User: The target is a kinase from an unclassified Imperialibacter, possibly just one domain of it.

Target sequence: MMVIIAGLPGSGKTYLATRLAARLGAVHISSDRVRKTMGALGKYSPKDKLKVYSEMIKLTEKALRKGETVLVDATFYQQKVRDSFAELATELATPMAVIEVWTAEKLARQRVSKHRDDSEAGVETYERMKAEFEEIAGPHLRLESLDANINSMLSKSIEYINIRNETG

Starting minibinder: QYVTLDELDRSLRRQFPNSKRAQRILRRRIRFAYANKGYQDGGKISRRRLRRIARNLIEFIYRKLGISFPPQ

This is the structural model for those sequences.
Amino acid sequence: MMVIIAGLPGSGKTYLATRLAARLGAVHISSDRVRKTMGALGKYSPKDKLKVYSEMIKLTEKALRKGETVLVDATFYQQKVRDSFAELATELATPMAVIEVWTAEKLARQRVSKHRDDSEAGVETYERMKAEFEEIAGPHLRLESLDANINSMLSKSIEYINIRNETG
Amino acid sequence: QYVTLDELDRSLRRQFPNSKRAQRILRRRIRFAYANKGYQDGGKISRRRLRRIARNLIEFIYRKLGISFPPQ
């Protein structure tokens, strides 16, 4: 099964994704971790971003062909990138779930600033991706991240994933 | 040659006429391919992609049944 976790920087998507992957026994593929492994930190050109997603697709396919559940964690702000993962899931005839994590702008900005001493760089990245984020039109679960609702988010995510993994 | 997922489903079920397990696996997996089509702009699945889906489904069924997939 393929599980897509999408959201803007500071949305709490990685916090959910880490816990959800552990609960599912899933392979967790994170864009931040893949970028680090490729030596691509600080490389955010359109071409560099496509290289990261291409590597994530390869890793996802390998794990799915082994019969593993894969949780793919990235911003997924472009429809064409989401389409590429959906194409893979279709070609493998594997169940797919899309979960979008969002949070209030003030909380997102606070979270982004907290992870970097240079809050201006983090906020600039947030504003750019928010402006460019293409609406998710297909079936998906949309979750609000709050300061104290991780258990609720996990329960809703697991319920939704179970529904998508069933044929009926 | 497959033109639709429905034709692919019917054709693949004929390849496993005596395996209830293979037919259950096939029916379930085809439903996921059909459901996942809704995430893709343009809507149609090309004949080339249908052939890839068919190959991947056959490989998956052979793996679940414990049968070696032909080394072609």
């Amino acid at each position: 099964m393929m599980v897509i976790i999408a959201g803007l920087p500071g949305s709490g998507k990685t916090y959910l994704a880490t816990r959800l992957a552990a609960r599912l026994g899933a392979v967790h593929i994170s864009s931040d971790r893949v970028r680090k492994t490729m030596g691509a930190l600080g490389k955010y050109s359109p071409k560099d971003k496509l290289k990261v997603y291409s590597e994530m697709i390869k890793l996802t396919e390998k794990a799915l062909r082994k019969g593993e559940t894969v949780l793919v964690d990235a911003t997924f702000y472009q429809q064409k990138v989401r389409d590429s993962f959906a194409e893979l899931a279709t070609e493998l005839a594997t169940p797919m779930a899309v979960i979008e994590v969002w949070t209030a702008e003030k909380l997102a900005r606070q979270r982004v600033s907290k992870h970097r001493d240079d809050s201006e760089a983090g906020v600039e990245t947030y504003e750019r991706m928010k402006a460019e984020f293409e609406e998710i039109a297909g079936p998906h679960l949309r979750l609000e991240s709050l300061d104290a609702n991780i258990n609720s988010m996990l329960s809703k995510s697991i319920e939704y994933i179970n529904i998508r993994n069933e044929t009926g | 040659q497959y033109v639709t997922l429905d034709e692919l489903d019917r054709s693949l079920r004929r390849q496993f006429p005596n395996s209830k397990r293979a037919q259950r696996i096939l029916r379930r997996r085809i439903r996921f391919a059909y459901a996942n089509k809704g995430y893709q702009d343009g809507g149609k699945i090309s004949r080339r992609r249908l052939r890839r889906i068919a190959r991947n489904l056959i490989e998956f069924i052979y793996r679940k049944l414990g049968i070696s997939f032909p080394p072609q």

Expert: Every structure and outcome here comes from a computational prediction, and no binding has been measured.

User: What does R29K/F32I/Y39S do to the starting binder?

Expert: It comes out far behind in the prediction. All three positions lie on the binder's second helix. R29 hydrogen bonds to the backbone of target L92 and A93, F32 rests against target T94, P95 and N165, and Y39 covers target M96, V98, G138 and P139. The mutant cannot be placed reliably on the target, so no single mutation can be blamed. The starting binder remains the current lead.

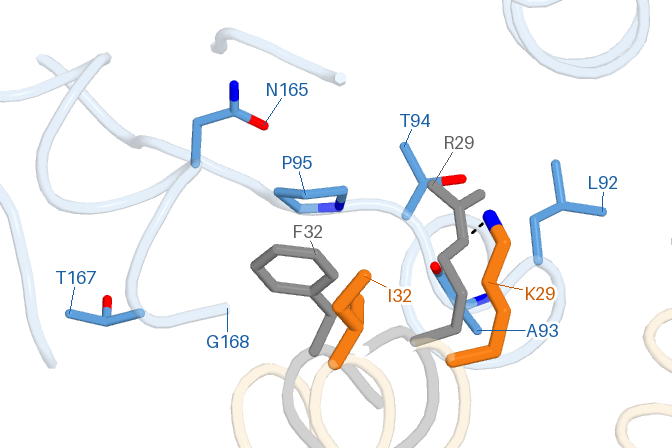
F32I and R29K near target L92 to P95 and N165, with old side chains in gray, new ones in orange and target residues in blue. Here and below, any dashes link polar atoms that lie close in one sampled model; the text counts only contacts that most of the models share.

User: How about R29K/R49L?

Expert: Predicted binding is improved, and this becomes the current lead. K29 keeps the hydrogen bond to the backbone of target A93, though it no longer reaches L92. On the binder's third helix, L49 gives up the arginine's salt bridges to target E87 and E91 and lies against those residues instead. Binder I45 also gains contact with target T90. Leucine may suit the carbon stems of the glutamates, but the two mutations share the credit.

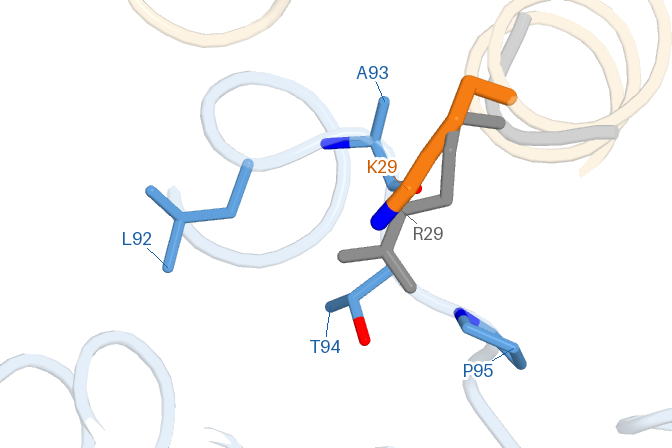
R29K beside target L92, A93, T94 and P95.

User: And K29R/L49F on that lead?

Expert: This design falls far behind in the prediction. R29 makes the same contacts with target A93 as the lysine. F49 touches target T90 as well as E87 and E91, while binder I45 loses T90. The ring may crowd that spot, but other contacts are gained, and the size of the drop is not well explained.

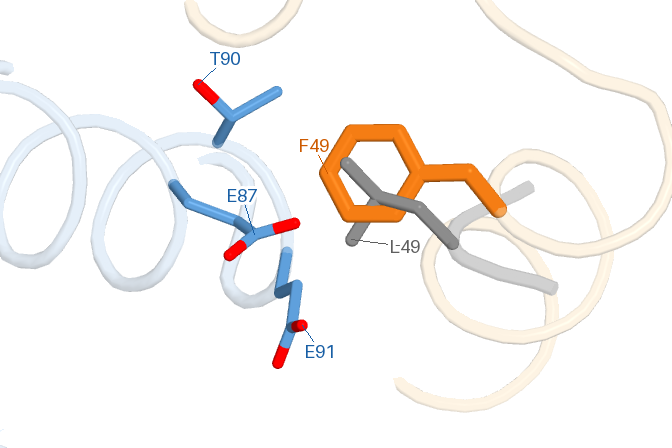
L49F with target E87, T90 and E91.

User: What happens with Y39S alone?

Expert: Predicted binding is reduced. In the current lead, Y39 lies across target M96, V98, G138 and P139 and hydrogen bonds to target R164 and the P139 backbone. Serine holds no lasting contact, and binder Q40, I45 and L49 each lose a contact too. In this setting the ring appears to steady its surroundings, and the tyrosine stays.

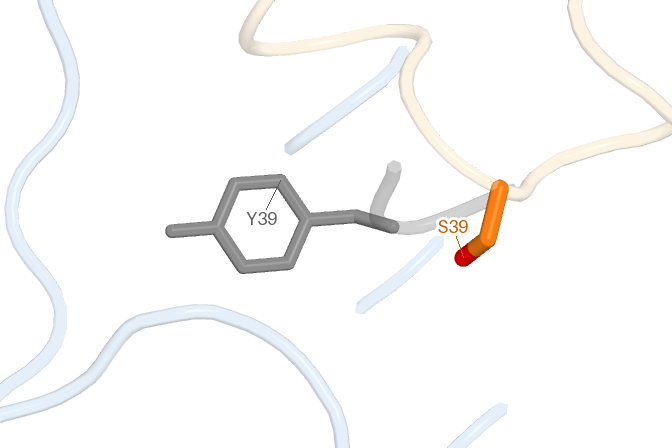
Y39S, with the old binder laid onto the new pose and no target residue near enough to draw.

User: What about I45V/R52M?

Expert: The pair comes out behind in the prediction. In the binder's loop between the second and third helices, the shorter V45 no longer reaches target T90. On the third helix, M52 still touches target E91 but has no charge to keep the arginine's salt bridge. Either loss could matter, and neither mutation is kept.

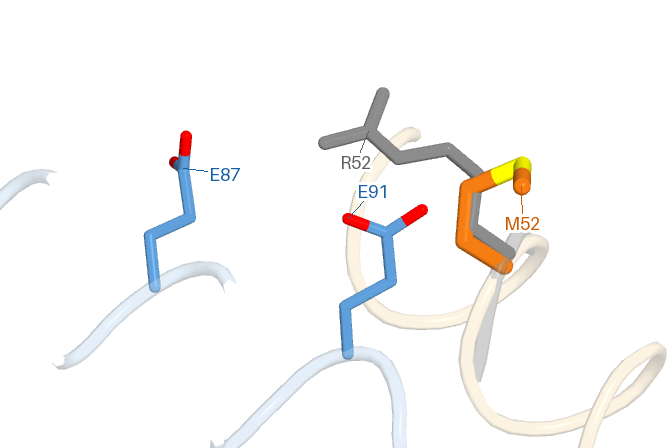
R52M near target E87 and E91.

User: How does G38E/S46T fare?

Expert: It comes out ahead in the prediction and becomes the current lead. Binder G38 only grazes target A137 and G138, whereas E38 has a side chain to lay against target P139. Glutamate also generally favors a helix more than glycine does. Binder position 46, in the loop, makes no steady contact either way. That makes G38E the likelier contributor, though it is not tested alone.

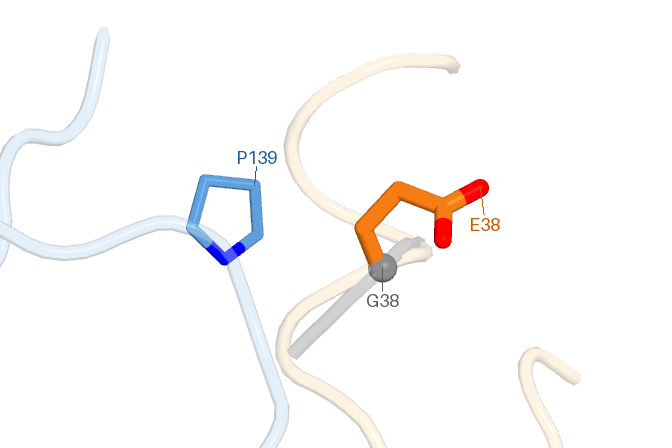
G38E next to target P139.

User: What does K29V/F32I do?

Expert: Predicted binding is sharply reduced, and no trustworthy complex emerges. In the current lead, K29 hydrogen bonds to the backbone of target A93, which a valine side chain cannot do, and F32 meets target T94, P95, N165 and T167. Without a dependable pose, the effects of the two mutations cannot be separated.

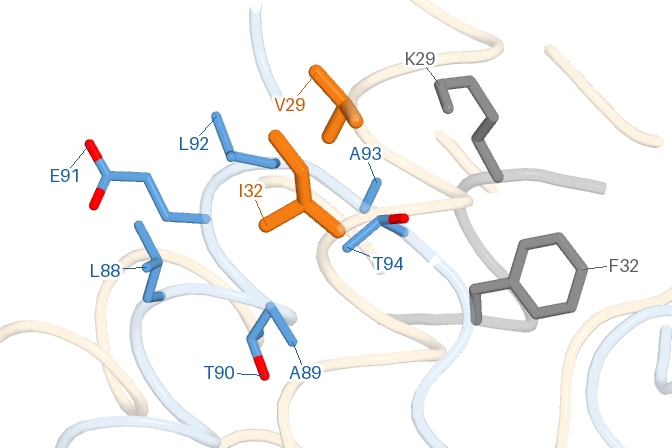
F32I and K29V, with the variant laid onto the earlier design's pose, beside target L88 to T94.

User: And D41P?

Expert: This mutation improves predicted binding and joins the current lead. Binder D41, in the loop, makes a backbone hydrogen bond to target D83 but also puts two negative charges close together. Proline gives up that bond and sits against D83 without any charge. Next door, binder Q40 gains hydrogen bonds to target T90 and the A86 backbone. Relief of the repulsion probably helps, and a stiffer loop may too.

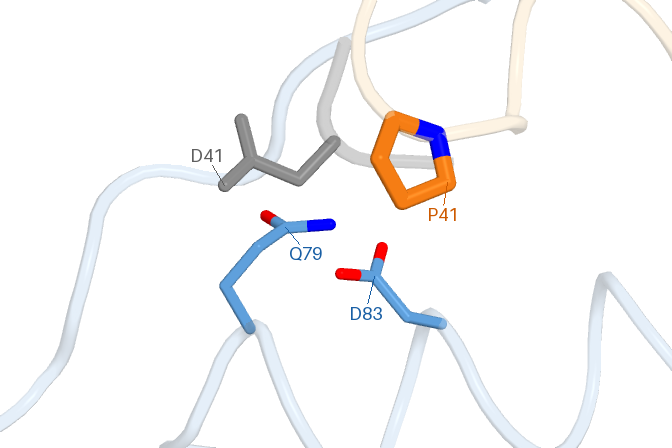
D41P with target Q79 and D83.

User: What comes of A35V/N36S?

Expert: The design ends up far behind in the prediction. Binder position 35 hardly meets the target as either residue. Binder N36 hydrogen bonds to the backbone of target A89 and T94, while the shorter S36 bonds to target T90 instead, and binder Q40 loses its hydrogen bonds to A86 and T90. Asparagine's reach may suit this stretch of backbone better, although an effect of valine on the binder's helix cannot be excluded.

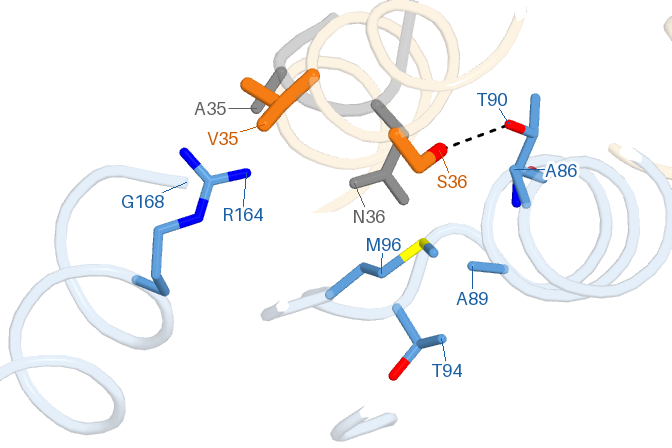
N36S and A35V among target A86, A89, T90, T94, M96 and R164.

User: What does Y39S do now that the lead carries E38 and P41?

Expert: It greatly reduces predicted binding. Y39 here touches target A86, M96, V98 and P139 and hydrogen bonds to R164 and the P139 backbone. Serine only brushes G138 and P139. Binder E38 also slips off target P139 and binder Q40 loses its hydrogen bonds, suggesting that this lead relies on the ring to seat the end of its second helix.

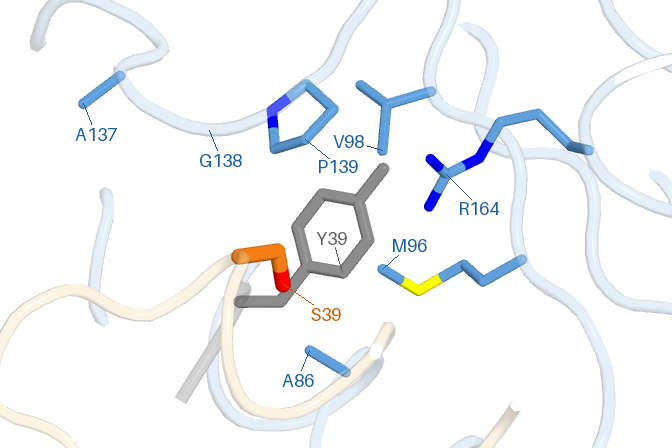
Y39S facing target A86, M96, V98, P139 and R164.

User: How about A33L/Y39H?

Expert: Predicted binding is essentially unchanged, so the current lead stands. Binder L33 settles against target T90 and A93, which alanine scarcely reaches. H39 keeps contact with target M96 and P139 and the hydrogen bond to R164, but loses A86, V98 and the bond to the P139 backbone. The smaller ring may be enough, or the leucine may offset a loss.

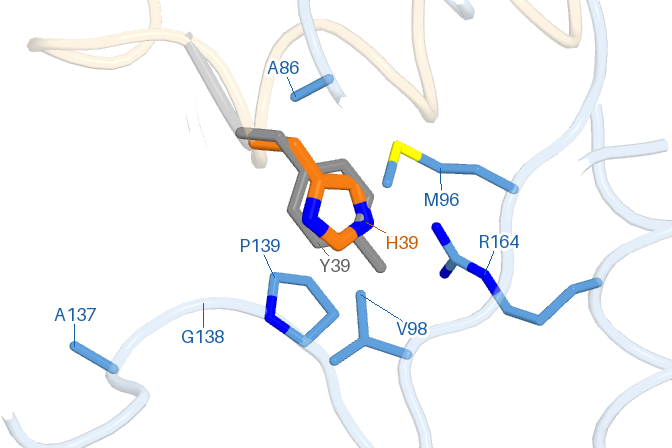
Y39H near target M96, V98, P139 and R164.

User: What about F32I/A33V/Q40L?

Expert: These come out ahead in the prediction, and all three enter the current lead. I32 trades target N165 for A93 while keeping T94 and P95, and V33 makes firmer contact with A93. In the loop, L40 replaces the glutamine's hydrogen bonds with nonpolar contact along target A86, E87 and T90. Aliphatic side chains seem to suit this surface, rich in alanine and threonine, though no one mutation is isolated. F32I also appears in two designs that lose their pose, so its effect evidently depends on its company.

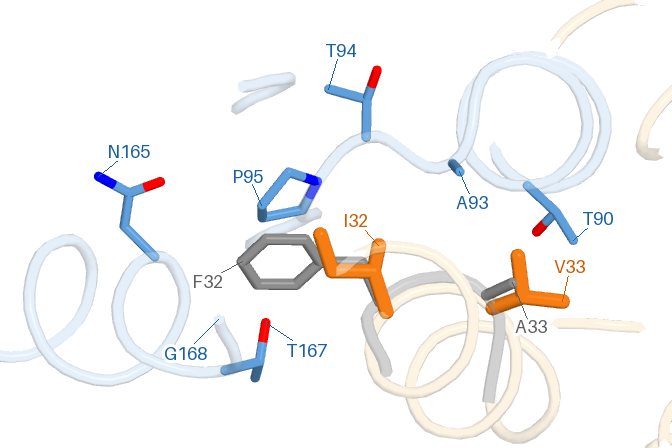
F32I and A33V with target T90, A93, T94, P95 and N165.

User: And I32F/L49Y?

Expert: Predicted binding is reduced. F32 regains target N165 but leaves A93. Y49 hydrogen bonds to target E87 but lacks the contact that leucine now makes with T90, and binder N56 loses a hydrogen bond to target E91. Both designs with an aromatic residue at binder position 49 fall behind, hinting that leucine fits better, although each carries a second mutation.

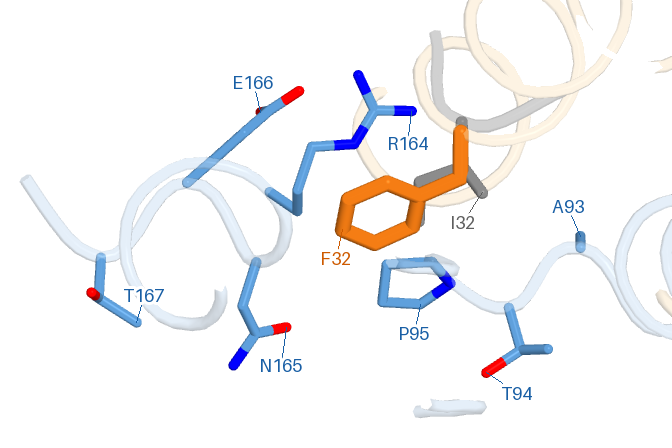
I32F beside target A93, T94, P95 and N165.

User: What does N56S do?

Expert: It finishes about level in the prediction and is not adopted. On the binder's third helix, N56 hydrogen bonds to target R65 and to both the side chain and backbone of E91. Serine keeps the backbone bond and stays against E91, so the other bonds appear to add little.

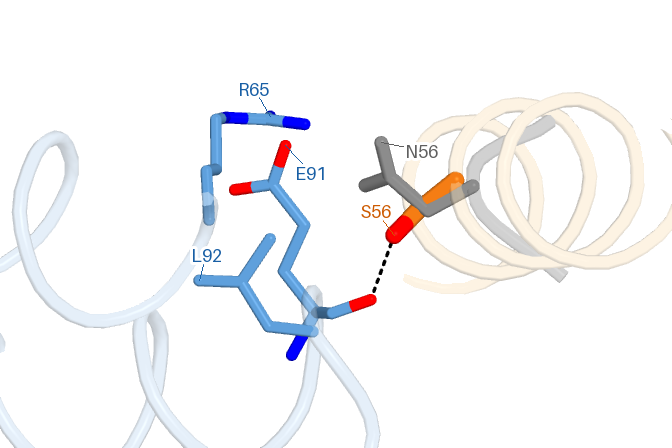
N56S with target R65, E91 and L92.

User: How does Y39S/S68P fare?

Expert: Predicted binding is about the same, and the current lead stays. S39 touches only target M96, giving up the tyrosine's contacts with V98, P139 and R164. Binder position 68, in a loop near the chain's end, has no steady contact as serine or proline. The contacts do not explain why serine is now tolerated. Perhaps I32, V33 and L40 make the binder less dependent on the ring, or P68 compensates indirectly.

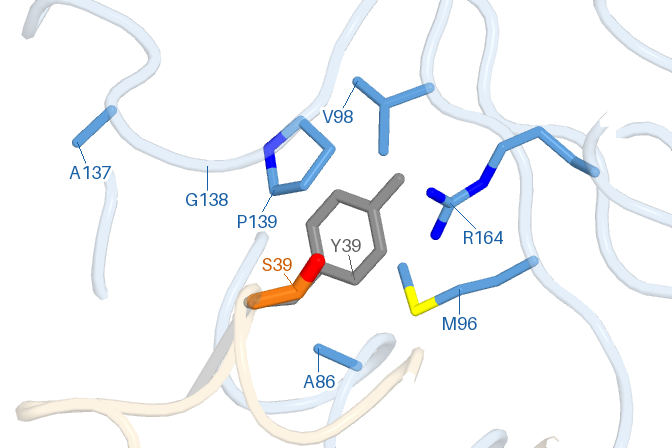
Y39S opposite target M96, V98, P139 and R164.

User: What about R28G/E38Q?

Expert: The prediction shows no real change, and neither mutation is carried forward. G28 loses the arginine's contact with target G168, at the very end of that chain. Q38 rests against target P139 just as glutamate does, which suggests that the side chain's body matters more there than its charge.

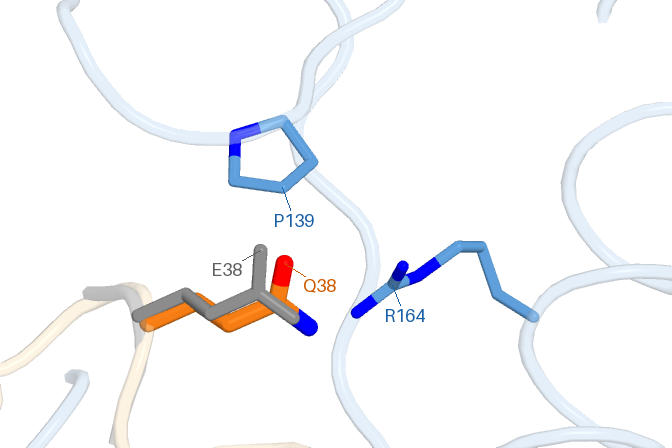
E38Q near target P139 and R164.

User: And I32A/Y39S?

Expert: This design draws level with the current lead in the prediction, without replacing it. A32 still touches target T94 and P95 but loses A93, while binder L57 picks up that contact. S39 again meets only target M96. Serine is thus tolerated without P68, supporting the idea that this lead spreads its hold more widely.

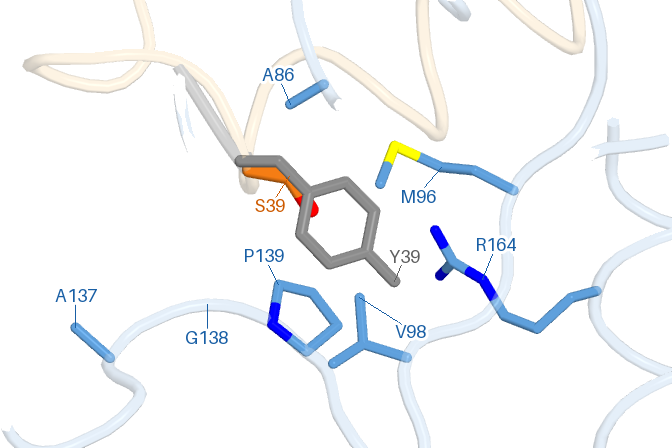
Y39S with target A86, M96, V98, P139 and R164.

User: Which design is best overall, and what does this target want from a binder?

Expert: The best carries R29K/F32I/A33V/G38E/Q40L/D41P/S46T/R49L. It comes out far ahead of the starting binder in the prediction, with a confidently modelled interface.

Final sequence: QYVTLDELDRSLRRQFPNSKRAQRILRRKIRIVYANKEYLPGGKITRRLLRRIARNLIEFIYRKLGISFPPQ

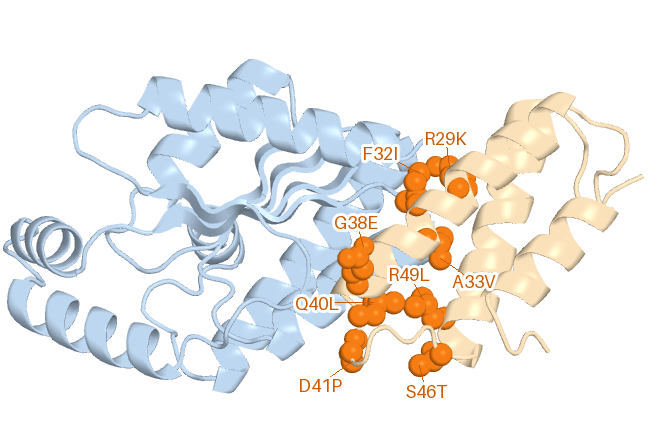
The whole final complex, with the target in pale blue, the binder in pale orange and side chains that differ from the start as orange spheres.

The predictions favor aliphatic side chains along the target helix and loop running from A86 to P95: leucine at binder positions 40 and 49, isoleucine at 53, and modest nonpolar residues at 32 and 33. Polar groups complement these, with binder K29 and N36 bonding to the backbone of target A93 and T94, and binder R48 and R52 pairing with target E87 and E91. Opposite target D83, they prefer proline to aspartate at binder position 41.

Around target M96, V98, P139 and R164, tyrosine at binder position 39 is the safest choice, although it matters less once I32, V33 and L40 are present. Glutamate or glutamine serves at position 38, and positions 28 and 56 accept smaller residues.

The clearest thing to avoid is a negative charge beside target D83. On the weaker evidence of combined mutations, the predictions also disfavor aromatic rings at binder position 49, valine at 29, the A35V/N36S pair, and giving up the R52 salt bridge along with the reach of I45.